Client: The surface this nanobody is modelled to cover takes in several strands, the end of a helix and the nearby loops. It belongs to a dinitrogenase iron-molybdenum cofactor biosynthesis domain-containing protein from Arcticibacter.

The target sequence is: MIIGIAIQENVLYSRIHRQFGRCPWFAIYDSSSDELTYVKNAEQDSVKDAGLNVASMLIAEGVTKVVAGRFGILTADYLREQRVQMIIPLKDEMTLEGLLENINPARVSKQKL

The starting nanobody, 124 residues long, is: QVQLQESGGGLVQPGGSLRLSCAASGRGALDRAVGWFRQAPGKGREFVASIRGPGGITDYTDSVKGRFTISRDNAKNTMYLQMNNLKPEDTATYYCARRRLMEPVYPASSYDHWGQGTQVTVSS

Structure prediction before any mutation:
């Protein structure tokens, strides 16, 4: 399962970004292999359609779930139509690392290594 | 961890057909972009075809468009390359490969898991 996560910084202690299409970075997590990569958001400063363009790109890469503080109305409709789950963290201070541990509890053991 | 194994190569006359298979190990191995490369003696690995995303977005090198078809069967965890109207210039070792997350589709350097290769020889 591949998850796209809007984040403020390309580090594990980063907070989840509030805006899906305007975040500086995405973390792309493959839960089947516990692989993580960071991607700079090329649409962060786009004049138009930032959220739609990001959603299209992530879907093409196999993403089926996305995480951000909020999604624009058109972007949310598109993600829903494409059957991509939108996840909004309950805690404003959720970190990338905390989210990944919720997705894959085995990561707690790996943190000690 | 992810292992890829090709099969289906062989010797075929010009105009013939072959179907290559790439069996993947591990759950979700085909969730990423996967593809086929080929390598003729003395040359680098050349992109042939890829498939990605839930809708099955495909890319082909120009010399194989209309003759080769990439597909996958997620239930069997297997990718295929149907090769029709084969030509002598299609002679190469064919490799299946799995792309790193978010890397470009065409460069071989974007792929981090490779099969062992299967030989395809097109000869009269």
């Amino acid at each position: 399962m591949i998850i796209g996560i809007a984040i403020q910084e390309n580090v594990l202690y980063s907070r989840i970004h509030r805006q899906f299409g305007r975040c500086p970075w995405f973390a792309i997590y493959d839960s089947s292999s516990d692989e993580l990569t960071y991607v700079k958001n090329a649409e962060q400063d786009s004049v138009k359609d930032a959220g739609l363009n990001v959603a299209s790109m992530l879907i093409a890469e196999g993403v089926t779930k996305v995480v951000a503080g909020r999604f624009g109305i058109l972007t949310a409709d598109y993600l829903r139509e494409q059957r991509v789950q939108m996840i909004i963290p309950l805690k404003d201070e959720m970190t990338l690392e905390g989210l990944l541990e919720n997705i894959n509890p085995a990561r707690v053991s790996k943190q000690k290594l | 961890q992810v292992q890829l194994q090709e099969s289906g190569g062989g010797l075929v006359q010009p105009g013939g057909s072959l179907r290559l298979s790439c069996a993947a190990s591990g759950r979700g191995a085909l969730d990423r972009a996967v593809g086929w490369f080929r390598q003729a003696p003395g040359k680098g690995r050349e992109f042939v075809a890829s498939i990605r995303g839930p809708g099955g977005i495909t890319d082909y090198t120009d010399s194989v468009k209309g003759r080769f078809t990439i597909s996958r069967d997620n239930a069997k965890n297997t990718m295929y390359l149907q090769m029709n109207n084969l030509k002598p210039e299609d002679t190469a070792t064919y490799y299946c490969a799995r792309r790193r997350l978010m890397e470009p589709v065409y460069p071989a350097s974007s792929y981090d898991h490779w099969g062992q290769g299967t030989q395809v020889t097109v000869s009269s």

Consultant: Every structure and every effect on binding here is a computer prediction, and none is measured. Numbering runs sequentially along each chain, with no antibody scheme. The starting design, our current lead, has no reliable placement on the target.

Client: What is the expected outcome of R32F, in CDR1?

Consultant: Binding is likely impaired relative to the start. A flexible, positive side chain becomes a neutral aromatic ring. Neither version docks convincingly, so there are no contacts to explain the difference. Arg32 stays.

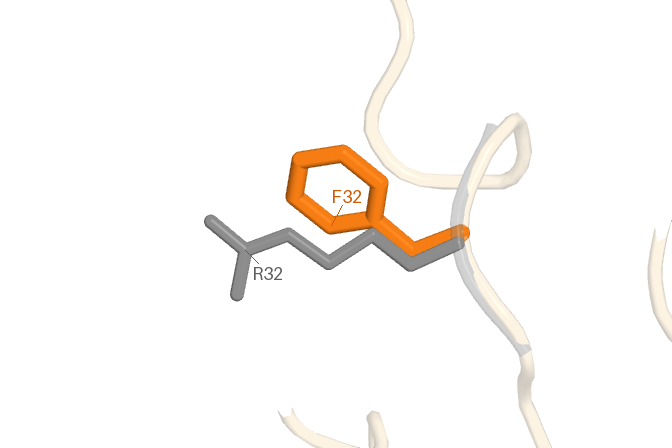
R32F, with the old binder laid onto the new pose, the old side chain gray and the new one orange; target residues, blue in close-ups, are too distant to appear. Here and below, any dashes link polar atoms that lie close in one sampled model; a bond that most other predictions lack is treated as absent in the text.

Client: Would R52E, in CDR2, compromise the binder's hold?

Consultant: Yes, it probably would. The mutation turns a positive charge negative, which could be unwelcome near acidic target residues. With the placement still uncertain, that is only a guess, and the start remains the current lead.

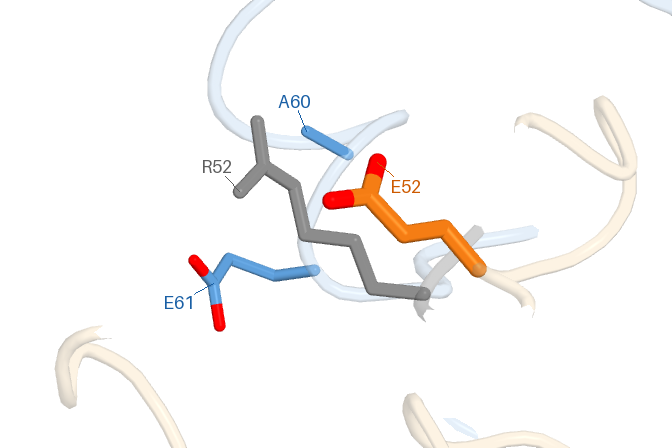
R52E, with target Ala60 and Glu61.

Client: Does R52K improve, impair or maintain binding?

Consultant: It likely improves it. The binder now takes a credible pose, with its Lys52 forming a salt bridge to target Glu61 on the helix. Positive charge would explain why lysine does better than glutamate, but arginine is positive too, so I infer that lysine's smaller tip fits better. This design becomes the current lead.

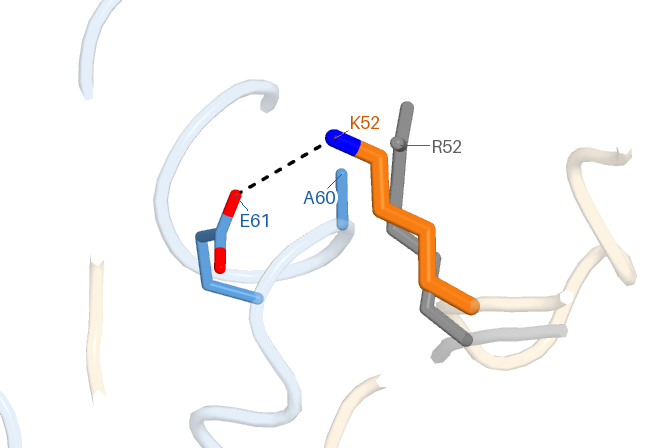
R52K, with target Ala60 and Glu61.

Client: Would I57V, also in CDR2, help or hurt?

Consultant: It is predicted to hurt badly. Binder Ile57 rests against target Ala60, and with valine the pose becomes uncertain. Valine is shorter by just a methyl group, so the extra reach may matter in this arrangement, though that is a small change for so large an effect. Ile57 stays.

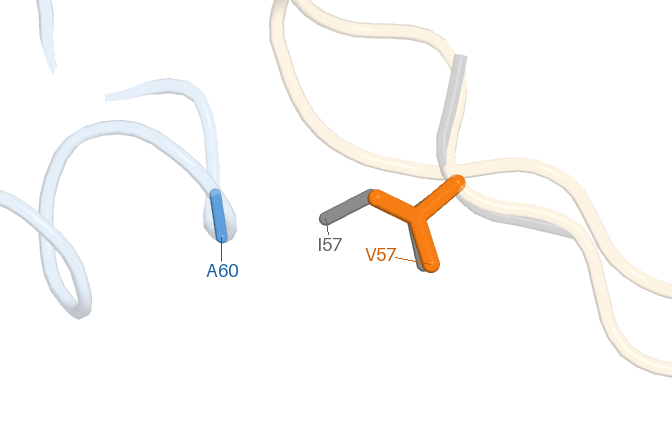
I57V laid onto the earlier design's pose, with target Ala60.

Client: How does I57F, together with M102F in CDR3, compare with the current lead?

Consultant: Binding is likely weaker. Binder Phe57 loses the contact with target Ala60 and finds no steady replacement. Binder Met102 lies against target Ile28, Thr37, Val39, Met57 and Glu61; phenylalanine keeps all but Thr37 and adds a hydrogen bond from its backbone to Glu61.

Elsewhere, binder Asp31 gains contact with target Ile2 and the Met1 backbone, and binder Arg98 hydrogen-bonds to target Ser32. However, the Lys52 salt bridge disappears, along with a backbone hydrogen bond between binder Gly53 and target Ala60 and the contact of binder Leu101 with target Glu35. The added bulk may shift CDR2 off the helix, but neither mutation can be blamed alone. Both are dropped.

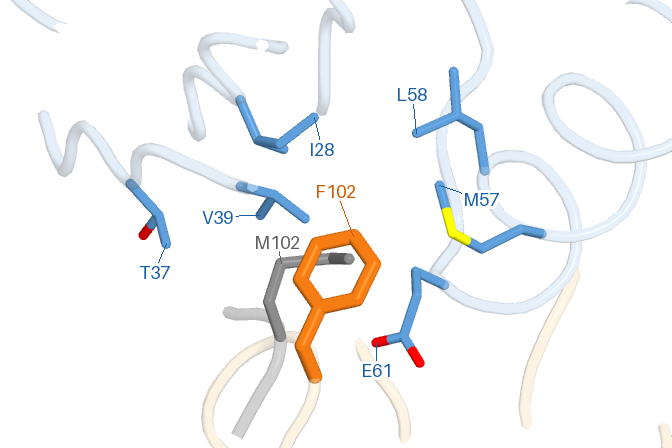
M102F, with target Ile28, Thr37, Val39, Met57, Leu58 and Glu61.

Client: Would R32K loosen the hold?

Consultant: Yes, a severe loss is expected. In the current lead, binder Arg32 forms salt bridges with target Asp30 and Glu35 and a hydrogen bond with Ser33. Lysine keeps the charge, yet no dependable pose remains. Arginine's broad guanidinium group can probably span these partners in a way that lysine's amine cannot, so Arg32 stays.

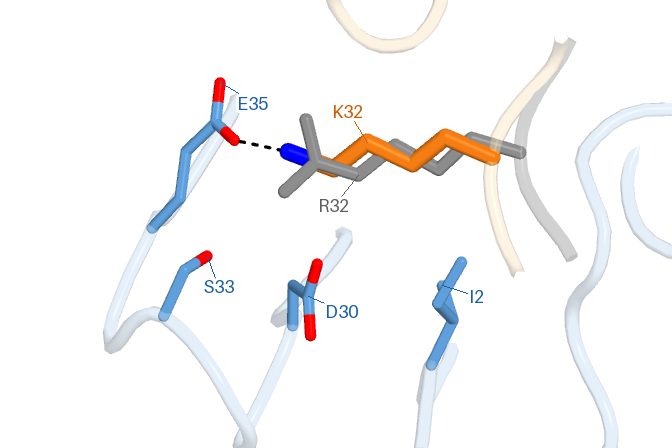
R32K, with target Ile2, Asp30, Ser33 and Glu35.

Client: What is your estimate for R98S, in CDR3?

Consultant: It likely impairs binding greatly. Binder Arg98 also pairs with target Asp30. Serine is short and neutral, unable to replace that salt bridge, which may be why the binder no longer settles clearly. The mutation is dropped.

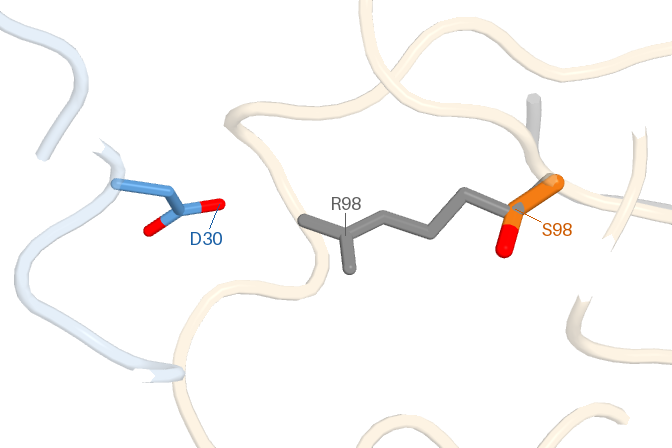
R98S laid onto the earlier design's pose, with target Asp30.

Client: Would R32Y help or hurt the interaction?

Consultant: It should hurt a great deal, by the prediction. Arginine's links to target Asp30, Ser33 and Glu35 give way to an unreliable placement. Tyrosine can donate a hydrogen bond, but its rigid, uncharged ring seems a poor match for clustered acids. The current lead stands.

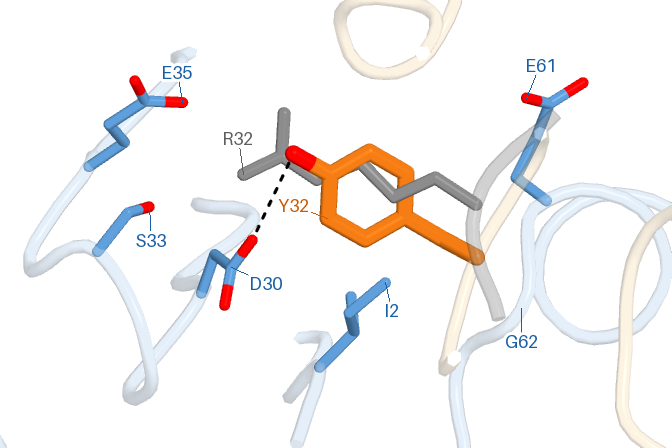
R32Y, with target Ile2, Asp30, Ser33, Glu35, Glu61 and Gly62.

Client: What is expected of R99Y, in CDR3?

Consultant: Binding is likely far weaker. Binder Arg99 makes a salt bridge with target Glu61, the same acid that binder Lys52 reaches. With tyrosine there is no trustworthy pose, suggesting that Lys52 cannot make up for the loss. Arg99 is retained.

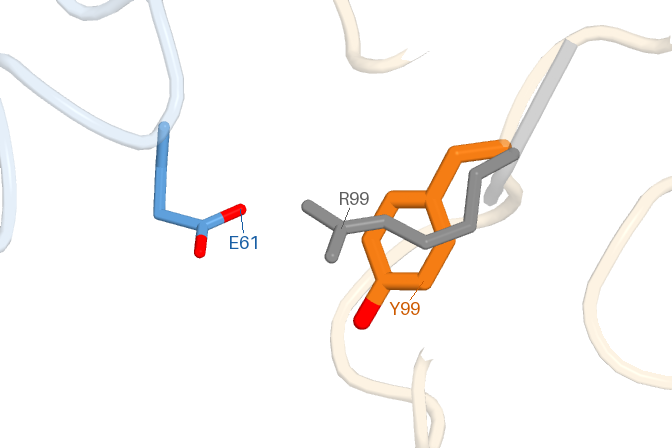
R99Y laid onto the earlier design's pose, with target Glu61.

Client: Would P54R, in CDR2, compromise the hold?

Consultant: That is unlikely; the hold is predicted to tighten. Binder Pro54 sits against target Ile59, whereas arginine reaches out to hydrogen-bond with the backbone of target Gln82 and Arg83. Binder Asp31 also gains contact with target Ile2, and binder Lys52 with target Ala60. These gains apparently outweigh bringing a positive charge near Arg83. The current lead now carries R52K and P54R.

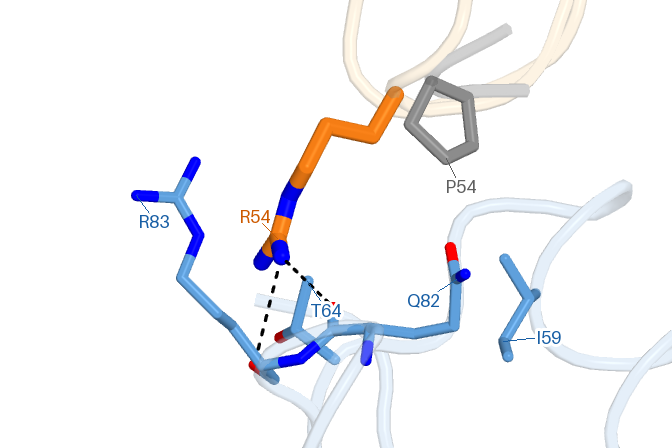
P54R, with target Ile59, Thr64, Gln82 and Arg83.

Client: Does K52V, combined with L101T in CDR3, improve, impair or maintain binding?

Consultant: It likely impairs it sharply. Valine cannot reproduce the salt bridge from binder Lys52 to target Glu61. Threonine is shorter and more polar than binder Leu101, which covers target Ile2, Ile28, Glu35 and Thr37 on the strands. The docking becomes doubtful, and either mutation or both could be responsible. Neither is kept.

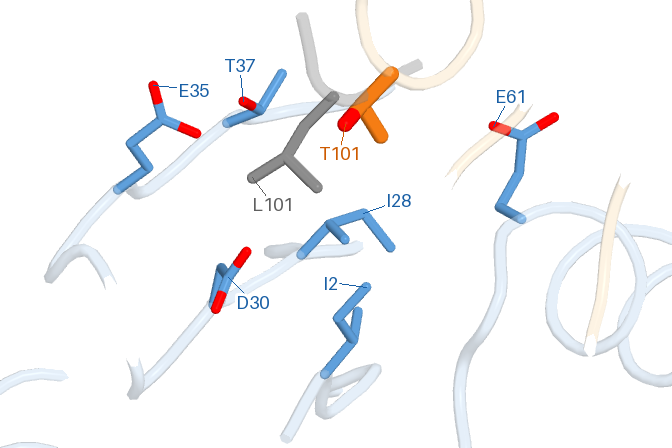
L101T, with target Ile2, Ile28, Asp30, Glu35, Thr37 and Glu61.

Client: Would K52R with R54I help or hurt?

Consultant: The pair is expected to hurt severely, and it leaves no clear pose. Isoleucine's side chain cannot make the hydrogen bonds that binder Arg54 offers the target backbone, while arginine replaces the lysine fitted against target Ala60 and Glu61. The earlier preference for Lys52 makes that reversal a suspect, though its share here is unknown. The current lead is unchanged.

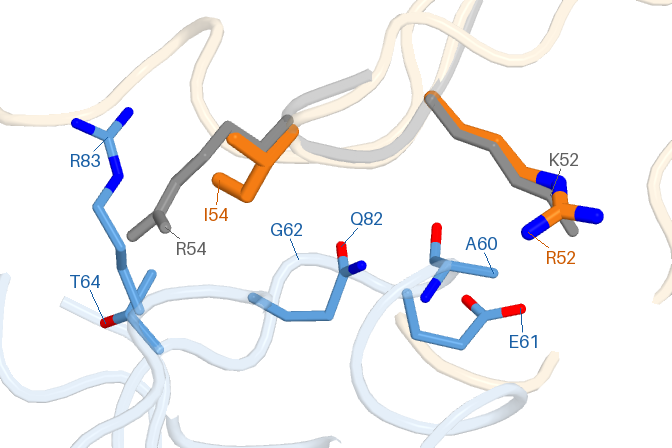
R54I and K52R laid onto the earlier design's pose, with target Ala60, Glu61, Gly62, Thr64, Gln82 and Arg83.

Client: How does D31I, in CDR1, compare with the current lead?

Consultant: Binding is likely much impaired. Binder Asp31 touches target Ile2, but isoleucine lies against target Gly62 instead. Next door, binder Arg32 picks up target Ile2 and loses its hydrogen bond to Ser33. The loop may be displaced, although these modest changes don't fully explain so large a drop. Asp31 stays.

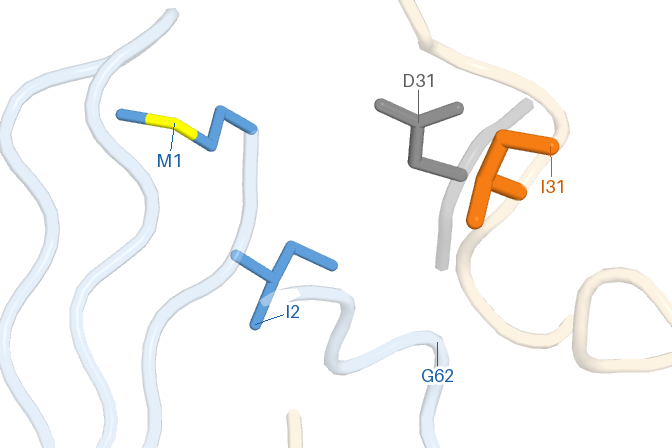
D31I, with target Met1, Ile2 and Gly62.

Client: Would R32H weaken the hold?

Consultant: Yes, probably by a lot. Histidine is shorter than arginine and mostly neutral, so it is poorly equipped to bridge target Asp30 and Glu35, and the placement turns uncertain. Taken with phenylalanine, lysine and tyrosine, this suggests that the position needs both arginine's charge and its shape. Arg32 remains.

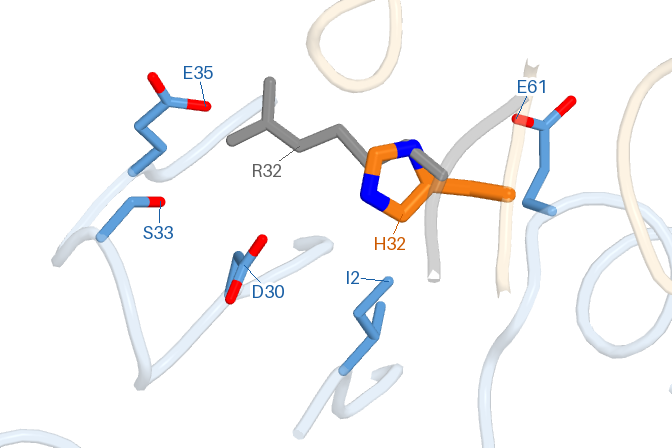
R32H, with target Ile2, Asp30, Ser33, Glu35 and Glu61.

Client: What is your estimate for G53P in CDR2 together with D112R in CDR3?

Consultant: The pair likely improves binding. Binder Gly53 makes a backbone hydrogen bond with target Ala60; proline gives that up but nestles against Ala60, Glu61 and Gly62, and may stiffen the loop. Binder Asp112 sits near the like charge of target Glu35. Arginine there has no lasting contact, so any benefit may come from removing repulsion.

Binder Lys52 also gains packing against target Glu61, and binder Arg54 against target Ile59. In exchange, Arg54 lets go of the target Arg83 backbone, binder Asp31 leaves target Ile2, and binder Ile57 leaves target Ala60. The credit can't be divided between the mutations, and both join the current lead.

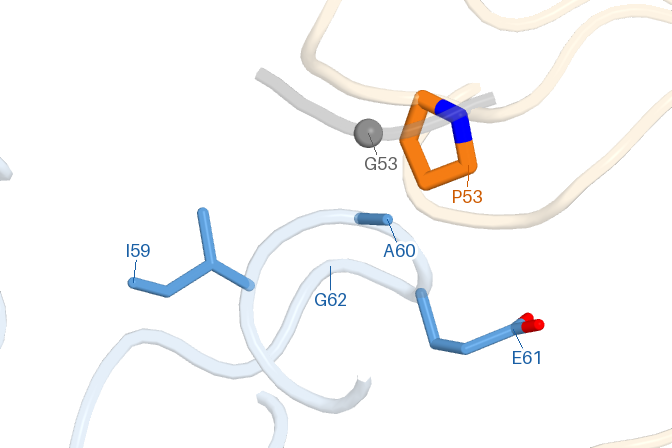
G53P, with target Ile59, Ala60, Glu61 and Gly62.

Client: Would P53D with R99H help or hurt?

Consultant: They are predicted to hurt greatly. Aspartate puts a negative charge where binder Pro53 meets target Ala60, Glu61 and Gly62, and histidine is unlikely to preserve the salt bridge from binder Arg99 to Glu61. No convincing pose survives. Both plausibly work against the same acid, but their effects aren't separated, and neither is carried forward.

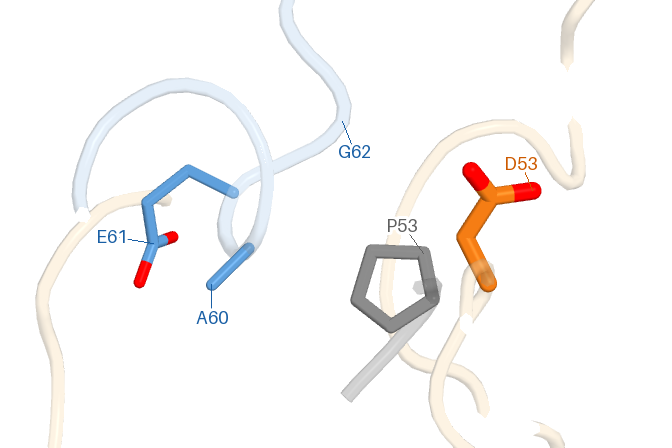
P53D, with target Ala60, Glu61 and Gly62.

Client: Which design comes out best overall?

Consultant: The one carrying R52K, G53P, P54R and D112R. It is predicted to bind far better than the start, with moderate confidence in the modelled interface.

Its sequence is: QVQLQESGGGLVQPGGSLRLSCAASGRGALDRAVGWFRQAPGKGREFVASIKPRGGITDYTDSVKGRFTISRDNAKNTMYLQMNNLKPEDTATYYCARRRLMEPVYPASSYRHWGQGTQVTVSS

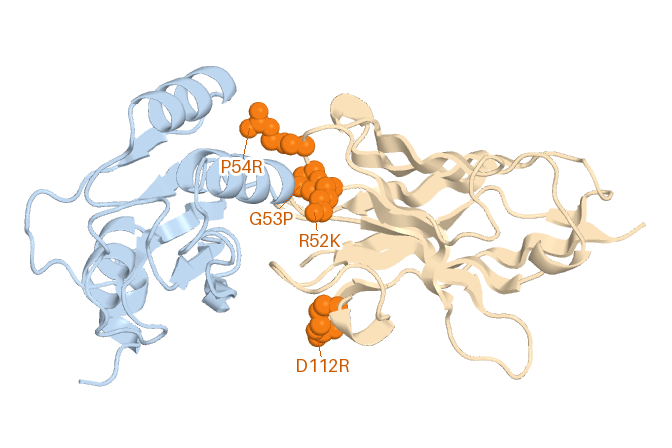
The whole final complex, with the target pale blue, the binder pale orange and the side chains that differ from the start as orange spheres.

Client: So what does this target want from a binder?

Consultant: The predictions favor positive side chains matched in shape to the target's acids: binder Arg32 for target Asp30 and Glu35, and binder Lys52 and Arg99 for target Glu61. They also favor keeping binder Arg98, although its salt bridge is absent from the final pose.

Around those charges, binder Leu101 and Met102 supply nonpolar cover for target Ile2, Ile28, Thr37 and Val39. Binder Pro53 fits against the end of the target helix, binder Arg54 lies along target Ile59 and hydrogen-bonds to Gln82, and binder Arg27 touches target Ser32.

The predictions argue against removing those positive charges, placing acids near target Glu61, or treating lysine and arginine as interchangeable, since position 32 prefers arginine and position 52 lysine. They also disfavor isoleucine at binder position 31 and valine at 57 and, judged only in combinations, phenylalanines at 57 and 102 and threonine at 101.